Designing an antibody Fv against a Devosia cytochrome c

The starting design is an antibody Fv that sits against a helix and neighbouring loops of cytochrome c from an unclassified Devosia. Everything said here about structures and binding comes from computed predictions, not measurements.

The target, possibly one domain of the protein: MTDGEQIYKYHCWNCHGEGPGKPGTTALAALHGDSLPAVLEERTDLDPEYIRYLVRNGVSIMPHFRQTHISDTQLEALVDYLTRNNLQ

The starting design: VH: EVQLVQSGAEVKKPGSSVKVSCKASGGISNNLSVSWVRQAPGQGLEWMGGYNSFRGTTNYAQKFQGRVTITADESTSTAYMELSSLRSEDTAVYYCARHLNLSLSDDIGLEQVLRYWGQGTLVTVSS VL: DIQMTQSPSSLSASVGDRVTITCRASQSIDTYLNWYQQKPGKAPKLLIYDADWLLSGVPSRFSGSGSGTDFTLTISSLQPEDFATYYCQQSYSSVATFGQGTKLEIK

The predicted pose of the binder on its target:
Amino acid sequence: MTDGEQIYKYHCWNCHGEGPGKPGTTALAALHGDSLPAVLEERTDLDPEYIRYLVRNGVSIMPHFRQTHISDTQLEALVDYLTRNNLQ
Amino acid sequence: EVQLVQSGAEVKKPGSSVKVSCKASGGISNNLSVSWVRQAPGQGLEWMGGYNSFRGTTNYAQKFQGRVTITADESTSTAYMELSSLRSEDTAVYYCARHLNLSLSDDIGLEQVLRYWGQGTLVTVSS
Amino acid sequence: DIQMTQSPSSLSASVGDRVTITCRASQSIDTYLNWYQQKPGKAPKLLIYDADWLLSGVPSRFSGSGSGTDFTLTISSLQPEDFATYYCQQSYSSVATFGQGTKLEIK
């Protein structure tokens, strides 16, 4: 498991993972319906810059993560993981 | 990496129209939201209008309403700006700029963050 | 359309100086204010969005602040490569607008 995948599983999966009871996945499903995958790991269109913004600032019920919880190095690894399948 | 490549320079007569293209490539989805910004020689930046592919909307600055038409072809990742009834004061460099991709939220105030810019297209209007 | 007024229109400063450029909106735009840098012959480059969020890769000497109608861009220690024209732009409205620009010259 890569460093980025480990960070994702530790901090993000409980809300953004597949299956029921995942409030982040539920919120993204409500936002996009069927036009984009609700599970973050399945996305191919994520903007690295906007991931950094949202992790540091949060949105709605998603908390912000300070450097003491996700360091800048860990954030870059997380960004690399989440954007690994972006379309060309 | 995201790249925006615009069509080449044009010389036009007053009263005619020009259509500038902007092809996006690289790393980001087929969601194509763009703005068009012009800059006359020695002058500042002037936002002309934009297309938001997430909302399917087009908006124009009041100054250009009725003369500018912005369209997009998402299948080819190409945006277009057509300016009609050209005058000499329309001589400028015309830029396309791709918006920040907001596919993770619906914050309207971040939709027109101009993240990626084309190289610019010089349009010269002279008799 | 929302009017954006920058101050000053031009400015001369020395390497190492702290430089502040201001931008005022004709109505509240919350924090939806972006800053761009443009060097001669080049396309503009995004530096800051949402008033204070520094784009990855932009030097930390750049910072932004403000909300409502009054915003500032600060360069904490001016470098020779910072001479350029700086623009603010509001994205609060569906019709975006730019300030008139501030030309920064290095003494």

HC and LC denote the binder's heavy and light chains, each numbered sequentially. The CDR-H3 loop lays HC L104 against target L28, L46, Y50 and L54, while HC N101 and S103 hydrogen-bond to the target loop around D45. LC Y49 and CDR-L2 meet the helix bearing target E49 and Y53. Each trial is compared with the parent sequence, the best design so far.

Is HC N101Q with LC L55M predicted to be beneficial, detrimental or neutral? Neutral, so the parent sequence stays. The longer HC Q101 gives up asparagine's hydrogen bond to the backbone of target D45 and only grazes the surface. LC M55 rests on target E49 as leucine did, although LC Y49 loses its bond to that glutamate. The contacts do not explain why these losses cost so little.

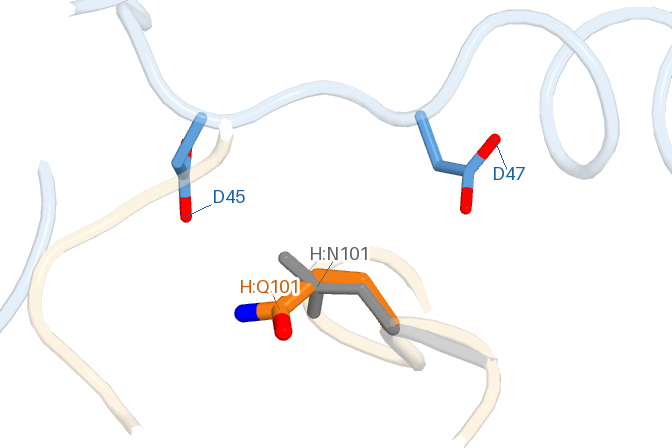
HC N101Q beside target D45 and D47, with the old side chain gray, the new one orange and target residues blue. Here and below, any dashes link polar atoms that lie close in one sampled model; the text goes by what most predictions agree on, which may be fewer bonds.

If we swap in HC S105I/L110R with LC W53F, does the modelled binder hold on any differently? Yes, it loses hold, and the mutations are dropped. No reliable pose emerges, so only the old contacts offer clues. Isoleucine cannot make HC S105's hydrogen bond to target Y50, and arginine brings charge where HC L110 lay against target Y50 and Y53. Phenylalanine lacks the ring NH with which LC W53 bonded to target E49. Any of these could contribute.

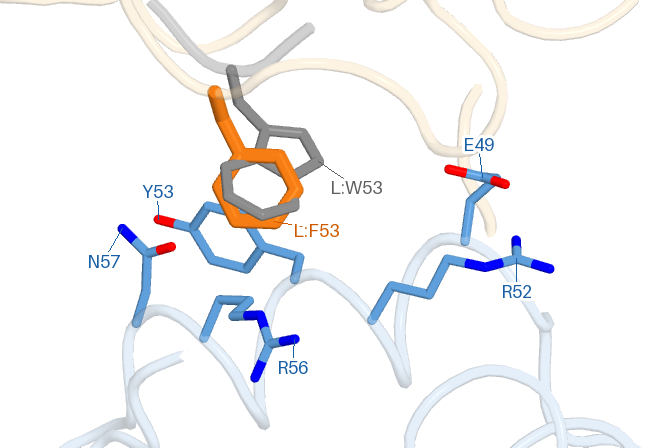
LC W53F with target E49, R52, Y53, R56 and N57.

Is HC V34I/L102V/S105I predicted to improve on the parent sequence? No, it is roughly equal and is not kept. HC position 34 makes no lasting contact either way, and HC V102 still touches target Y50. HC I105 loses the hydrogen bond to Y50 but reaches target V59, while HC D107 picks up a bond to Y50. These changes may cancel, and they suggest that S105I alone does not explain the previous loss.

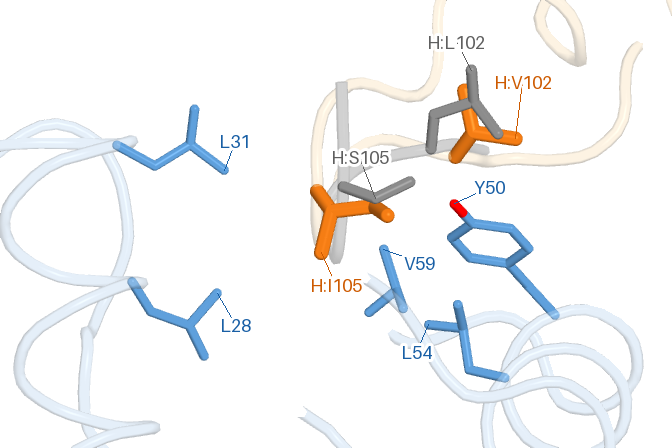
HC S105I/L102V with target L28, L31, Y50, L54 and V59.

Is predicted binding gained or reduced with HC S105T/R115L? Gained, and this becomes the parent sequence. Threonine keeps serine's hydrogen bond to target Y50 and, with its extra methyl group, also contacts target L54 and V59. HC L115 settles against target E49, which arginine only brushed, and HC R98 forms a salt bridge with target D47. Offering both a hydroxyl and a nonpolar surface plausibly suits position 105, but the mutations share the credit.

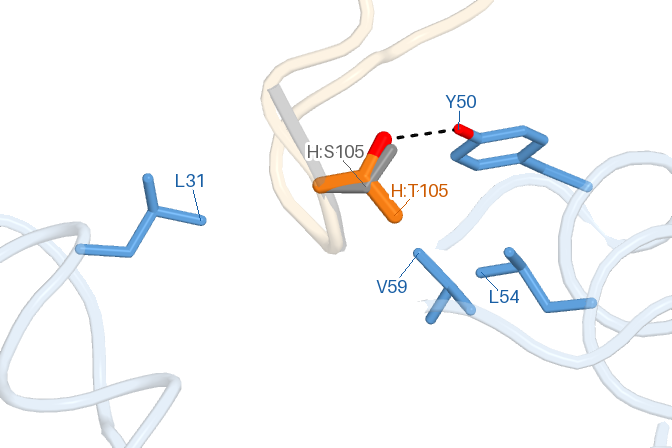
HC S105T with target L31, Y50, L54 and V59.

Would you expect HC L104R to be a gain or a loss for binding? Seemingly a loss, with no dependable pose, so leucine stays. It sits among target L28, L46, Y50 and L54, a largely hydrophobic pocket. Arginine would probably have to bury its charge there, and with no accompanying mutation, the loss belongs to this change.

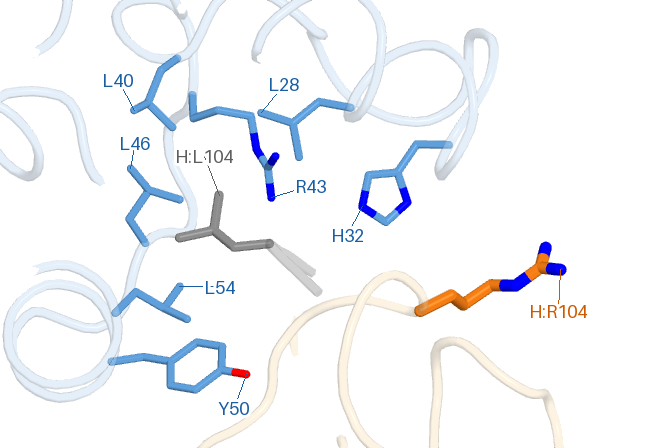
HC L104R laid onto the parent's pose, with target L28, H32, L40, R43, L46, Y50 and L54.

Which label fits the prediction for HC H99F with LC S56P: beneficial, detrimental or neutral? Strongly detrimental, and both are discarded. The model cannot place this variant with confidence. LC S56 hydrogen-bonded to target E49 through its backbone, and proline has no backbone NH to donate. HC H99 had no stable target contact, but a phenylalanine there might also disturb the loop's shape.

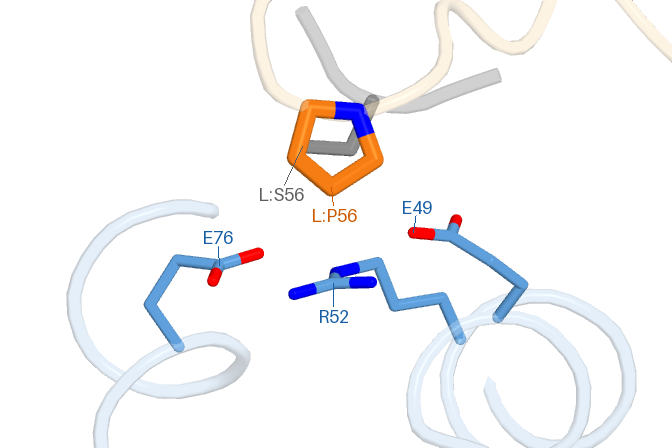
LC S56P with target E49, R52 and E76.

Does swapping in LC Y49D/L55I change the predicted hold on the target? Yes, it weakens greatly, and the parent sequence stands. LC Y49, a framework residue, hydrogen-bonded to target E49 and lay against both it and target Y53. Aspartate removes the ring and puts a negative charge near a glutamate. That seems likelier to matter than reshaping LC L55, which also touched E49, but there is no trustworthy pose to confirm it.

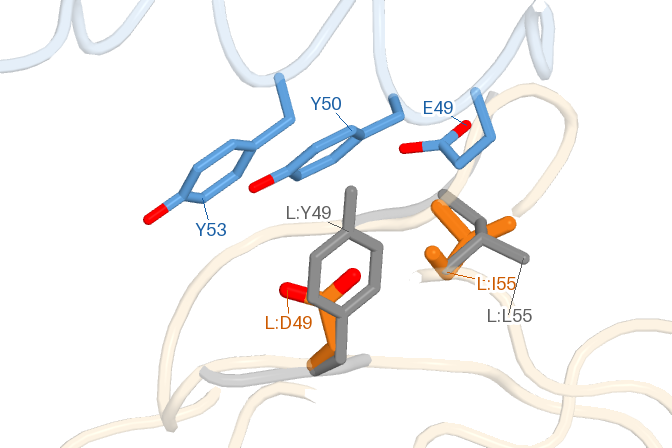
LC Y49D/L55I laid onto the parent's pose, with target E49, Y50 and Y53.

Is the HC G27K/L110I/L115N variant a predicted improvement? No, it is a step backward and is set aside. HC K27 keeps glycine's backbone bond to target L87 and adds contact with target N86. However, HC I110 touches only target Y50, where leucine also reached Y53, and HC N115 trades packing on target E49 for a hydrogen bond to target D47. Thinner coverage of the helix may outweigh the additions.

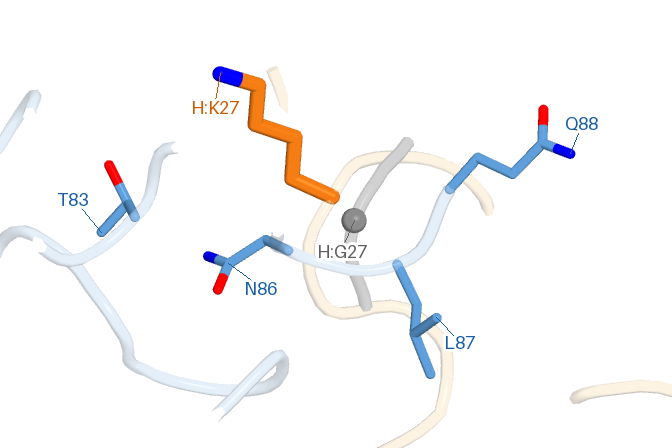
HC G27K with target T83, N86, L87 and Q88.

With HC G27A/R98S/L102F, is computed binding gained or reduced? Greatly reduced, so none is retained. Serine cannot replace HC R98's salt bridge to target D47. Phenylalanine at HC 102 may crowd target Y50, and alanine may restrict the backbone where HC G27 bonded to target L87. Without a credible pose, these remain guesses.

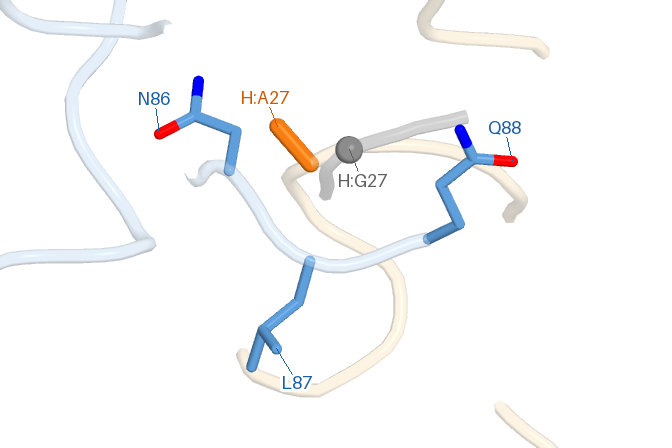
HC G27A laid onto the parent's pose, with target N86, L87 and Q88.

In the model, is HC N101Q/L110I a gain or a loss? Seemingly a loss, leaving the parent sequence unchanged. In this parent, HC N101 bonds to the backbone and side chain of target D45 and, through its own backbone, to target D47. Glutamine loses all of this, while HC I110 keeps target Y53 but lets go of Y50. N101Q appeared in a neutral trial earlier, so either asparagine now matters more or L110I carries the cost.

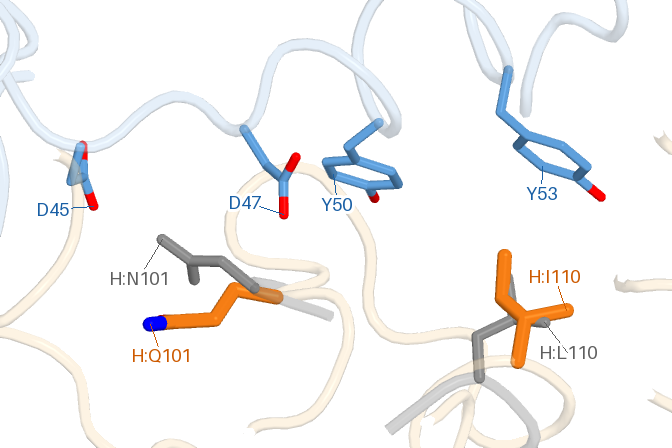
HC N101Q/L110I with target D45, D47, Y50 and Y53.

Should HC S103T with LC S56H be labelled beneficial, detrimental or neutral for predicted binding? Beneficial, and both carry forward. HC T103 preserves serine's hydrogen bonds to target H32, R43 and D45 while adding packing against H32 and target L36. LC H56 retains the backbone bond to target E49 and the contact with target R52, and its ring now hydrogen-bonds to target E76. Each adds contacts without surrendering old ones, which probably explains their joint gain.

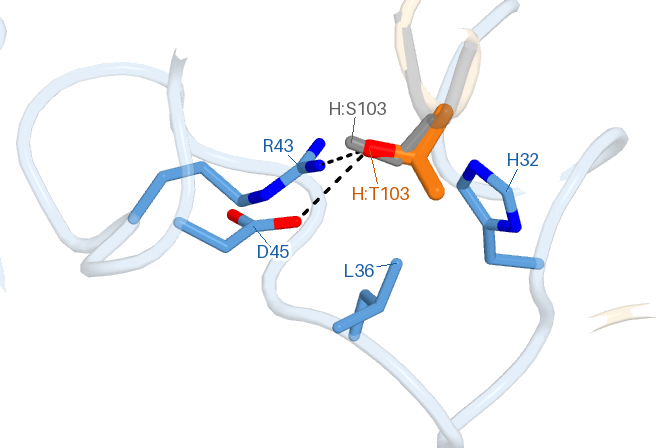
HC S103T with target H32, L36, R43 and D45.

If HC N101S/D106E goes in, is the binder expected to hold on differently? Yes, less well, so the pair is dropped. The longer HC E106 makes fuller contact with target L31, but HC S101 loses asparagine's bonds to target D45 and D47, and HC R98's salt bridge disappears too. With serine apparently too short and glutamine too long, asparagine seems best sized to make these bonds.

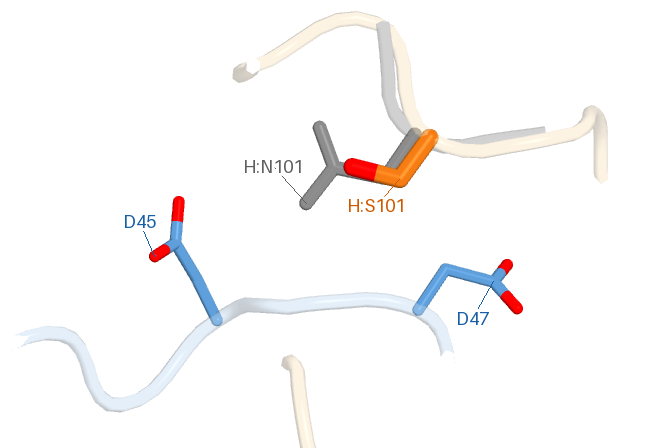
HC N101S with target D45 and D47.

Does the model rate HC T103I/D107E above the parent sequence? No, it is a step back and is not adopted. HC I103 keeps the backbone bond to target H32 and touches target R43 and L46, but has no hydroxyl to bond with R43 or target D45. HC 107 goes from skimming target Y50 to no regular contact, and HC L104 and L110 also slip off Y50. The missing hydroxyl is a plausible cause, though it is not tested alone.

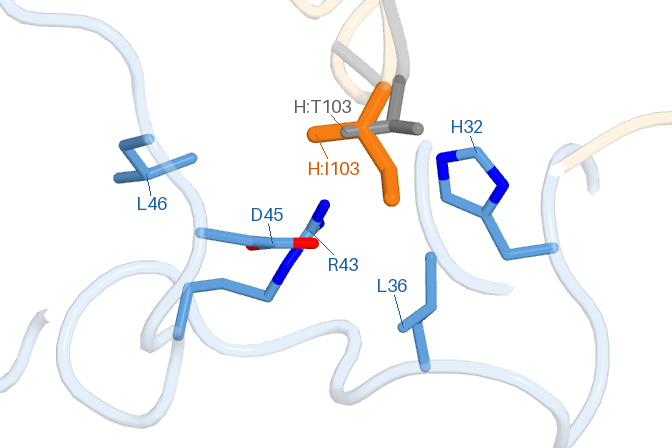
HC T103I with target H32, L36, R43, D45 and L46.

Is modelled binding gained or reduced by HC L102E? Gained, making this the parent sequence. Glutamate lies against target Y50 just as leucine did, so the local contact does not explain the result. Elsewhere, HC S29 bonds to the backbone of target Q88, HC F54 meets target L36 and HC D106 meets target L31, while HC T103 loses its bond to target D45. A small shift in the binder's seating may be responsible.

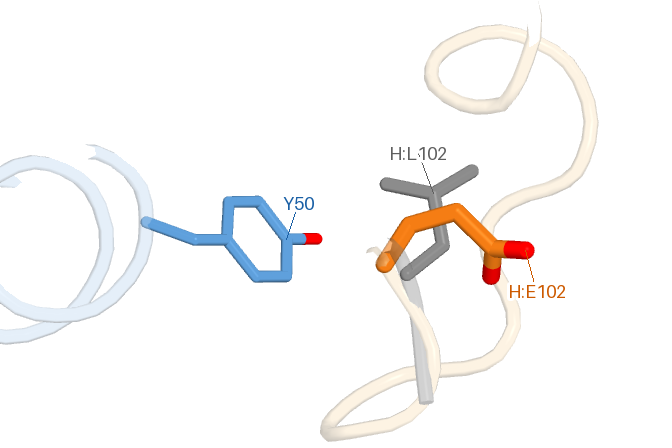
HC L102E with target Y50.

Does HC G27T/T103V look like a predicted gain or a loss? Seemingly a large loss, and neither is kept. HC T27 loses glycine's backbone bond to target L87 and hardly meets the target's tail. HC V103 has threonine's shape without its hydroxyl, and it loses the bond to target R43. As with T103I, HC N101 also loses its bond to the target D45 side chain, suggesting that the hydroxyl helps organize this polar patch. G27T may add to the damage.

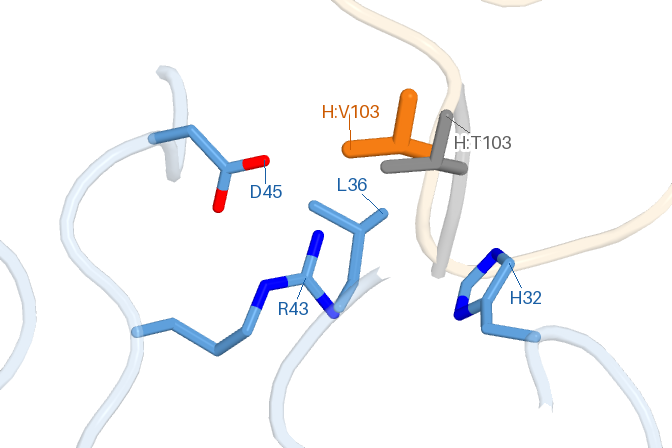
HC T103V with target H32, L36, R43 and D45.

Is the prediction for HC E102T with LC D50N/L55V beneficial, detrimental or neutral? Beneficial, and all three join the parent sequence. HC T102 still rests on target Y50, LC N50 keeps the hydrogen bond to target Y53 though not the packing, and LC V55 still touches target E49. New contacts appear elsewhere, including HC L104 with target L40 and HC N30 with target D45. Shedding negative charge near an acidic surface might help, but the earlier gain from L102E argues against a simple charge rule.

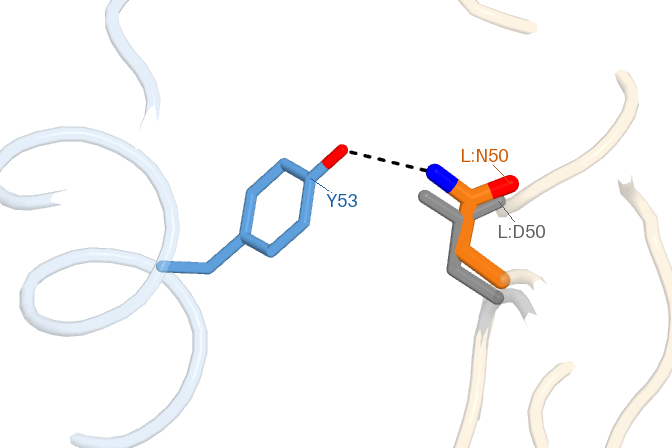
LC D50N with target Y53.

With HC L110I and LC V55A swapped in, does the computed hold change? Yes, it loosens, and the parent sequence is retained. HC I110 again covers only part of the tyrosine pair, keeping target Y50 and losing Y53. LC A55 scarcely reaches target E49, and LC W53 loses its bond to that residue. Both mutations appear to leave the helix less well covered.

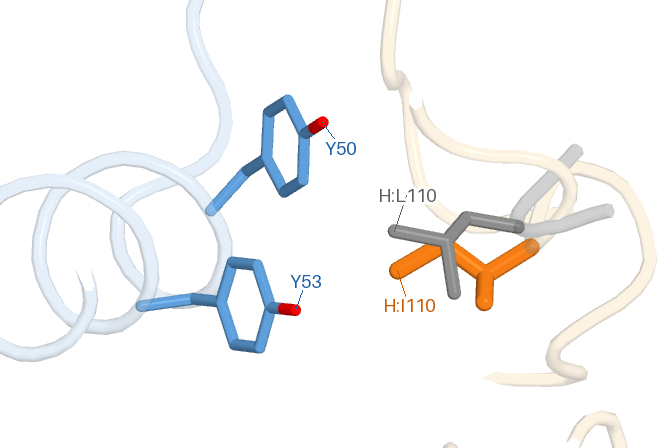
HC L110I with target Y50 and Y53.

The best design overall carries HC L102T/S103T/S105T/R115L and LC D50N/L55V/S56H. It is predicted to bind far better than the start, with a confidently modelled interface.

Its sequence: VH: EVQLVQSGAEVKKPGSSVKVSCKASGGISNNLSVSWVRQAPGQGLEWMGGYNSFRGTTNYAQKFQGRVTITADESTSTAYMELSSLRSEDTAVYYCARHLNTTLTDDIGLEQVLLYWGQGTLVTVSS VL: DIQMTQSPSSLSASVGDRVTITCRASQSIDTYLNWYQQKPGKAPKLLIYNADWLVHGVPSRFSGSGSGTDFTLTISSLQPEDFATYYCQQSYSSVATFGQGTKLEIK

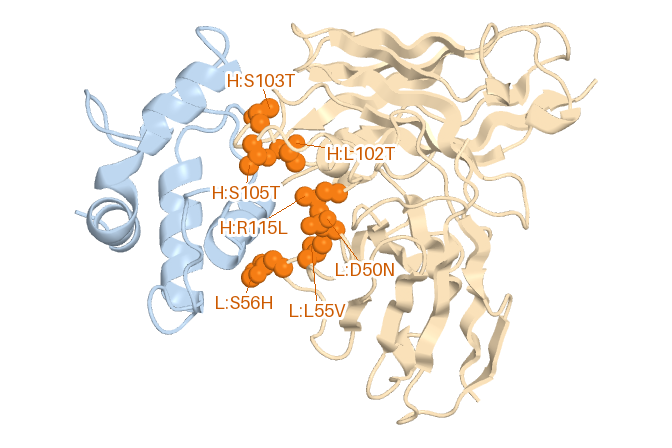
The final complex, with the target pale blue, the binder pale orange and side chains that differ from the start shown as orange spheres.

The predictions favor a hydrophobic anchor with polar contacts around it. HC L104 fills the pocket of target L28, L40, L46, Y50 and L54, where arginine fares poorly. Threonines at HC 103 and 105 combine packing with hydrogen bonds to target R43 and Y50, respectively. HC N101 fits the target's D45 to D47 stretch, and leucine at HC 110 spans target Y50 and Y53 as isoleucine does not. HC 102 accepts polar side chains.

Around target E49, they favor hydrogen bonds from LC Y49, LC W53 and the backbone of LC H56, whose ring also reaches target E76, with nonpolar support from LC V55 and HC L115. Glycine at HC 27 seems to suit the target's tail. On the evidence of combined mutations, they caution against replacing that glycine, removing the hydroxyl at HC 103, or placing aspartate at LC 49, alanine at LC 55 or proline at LC 56.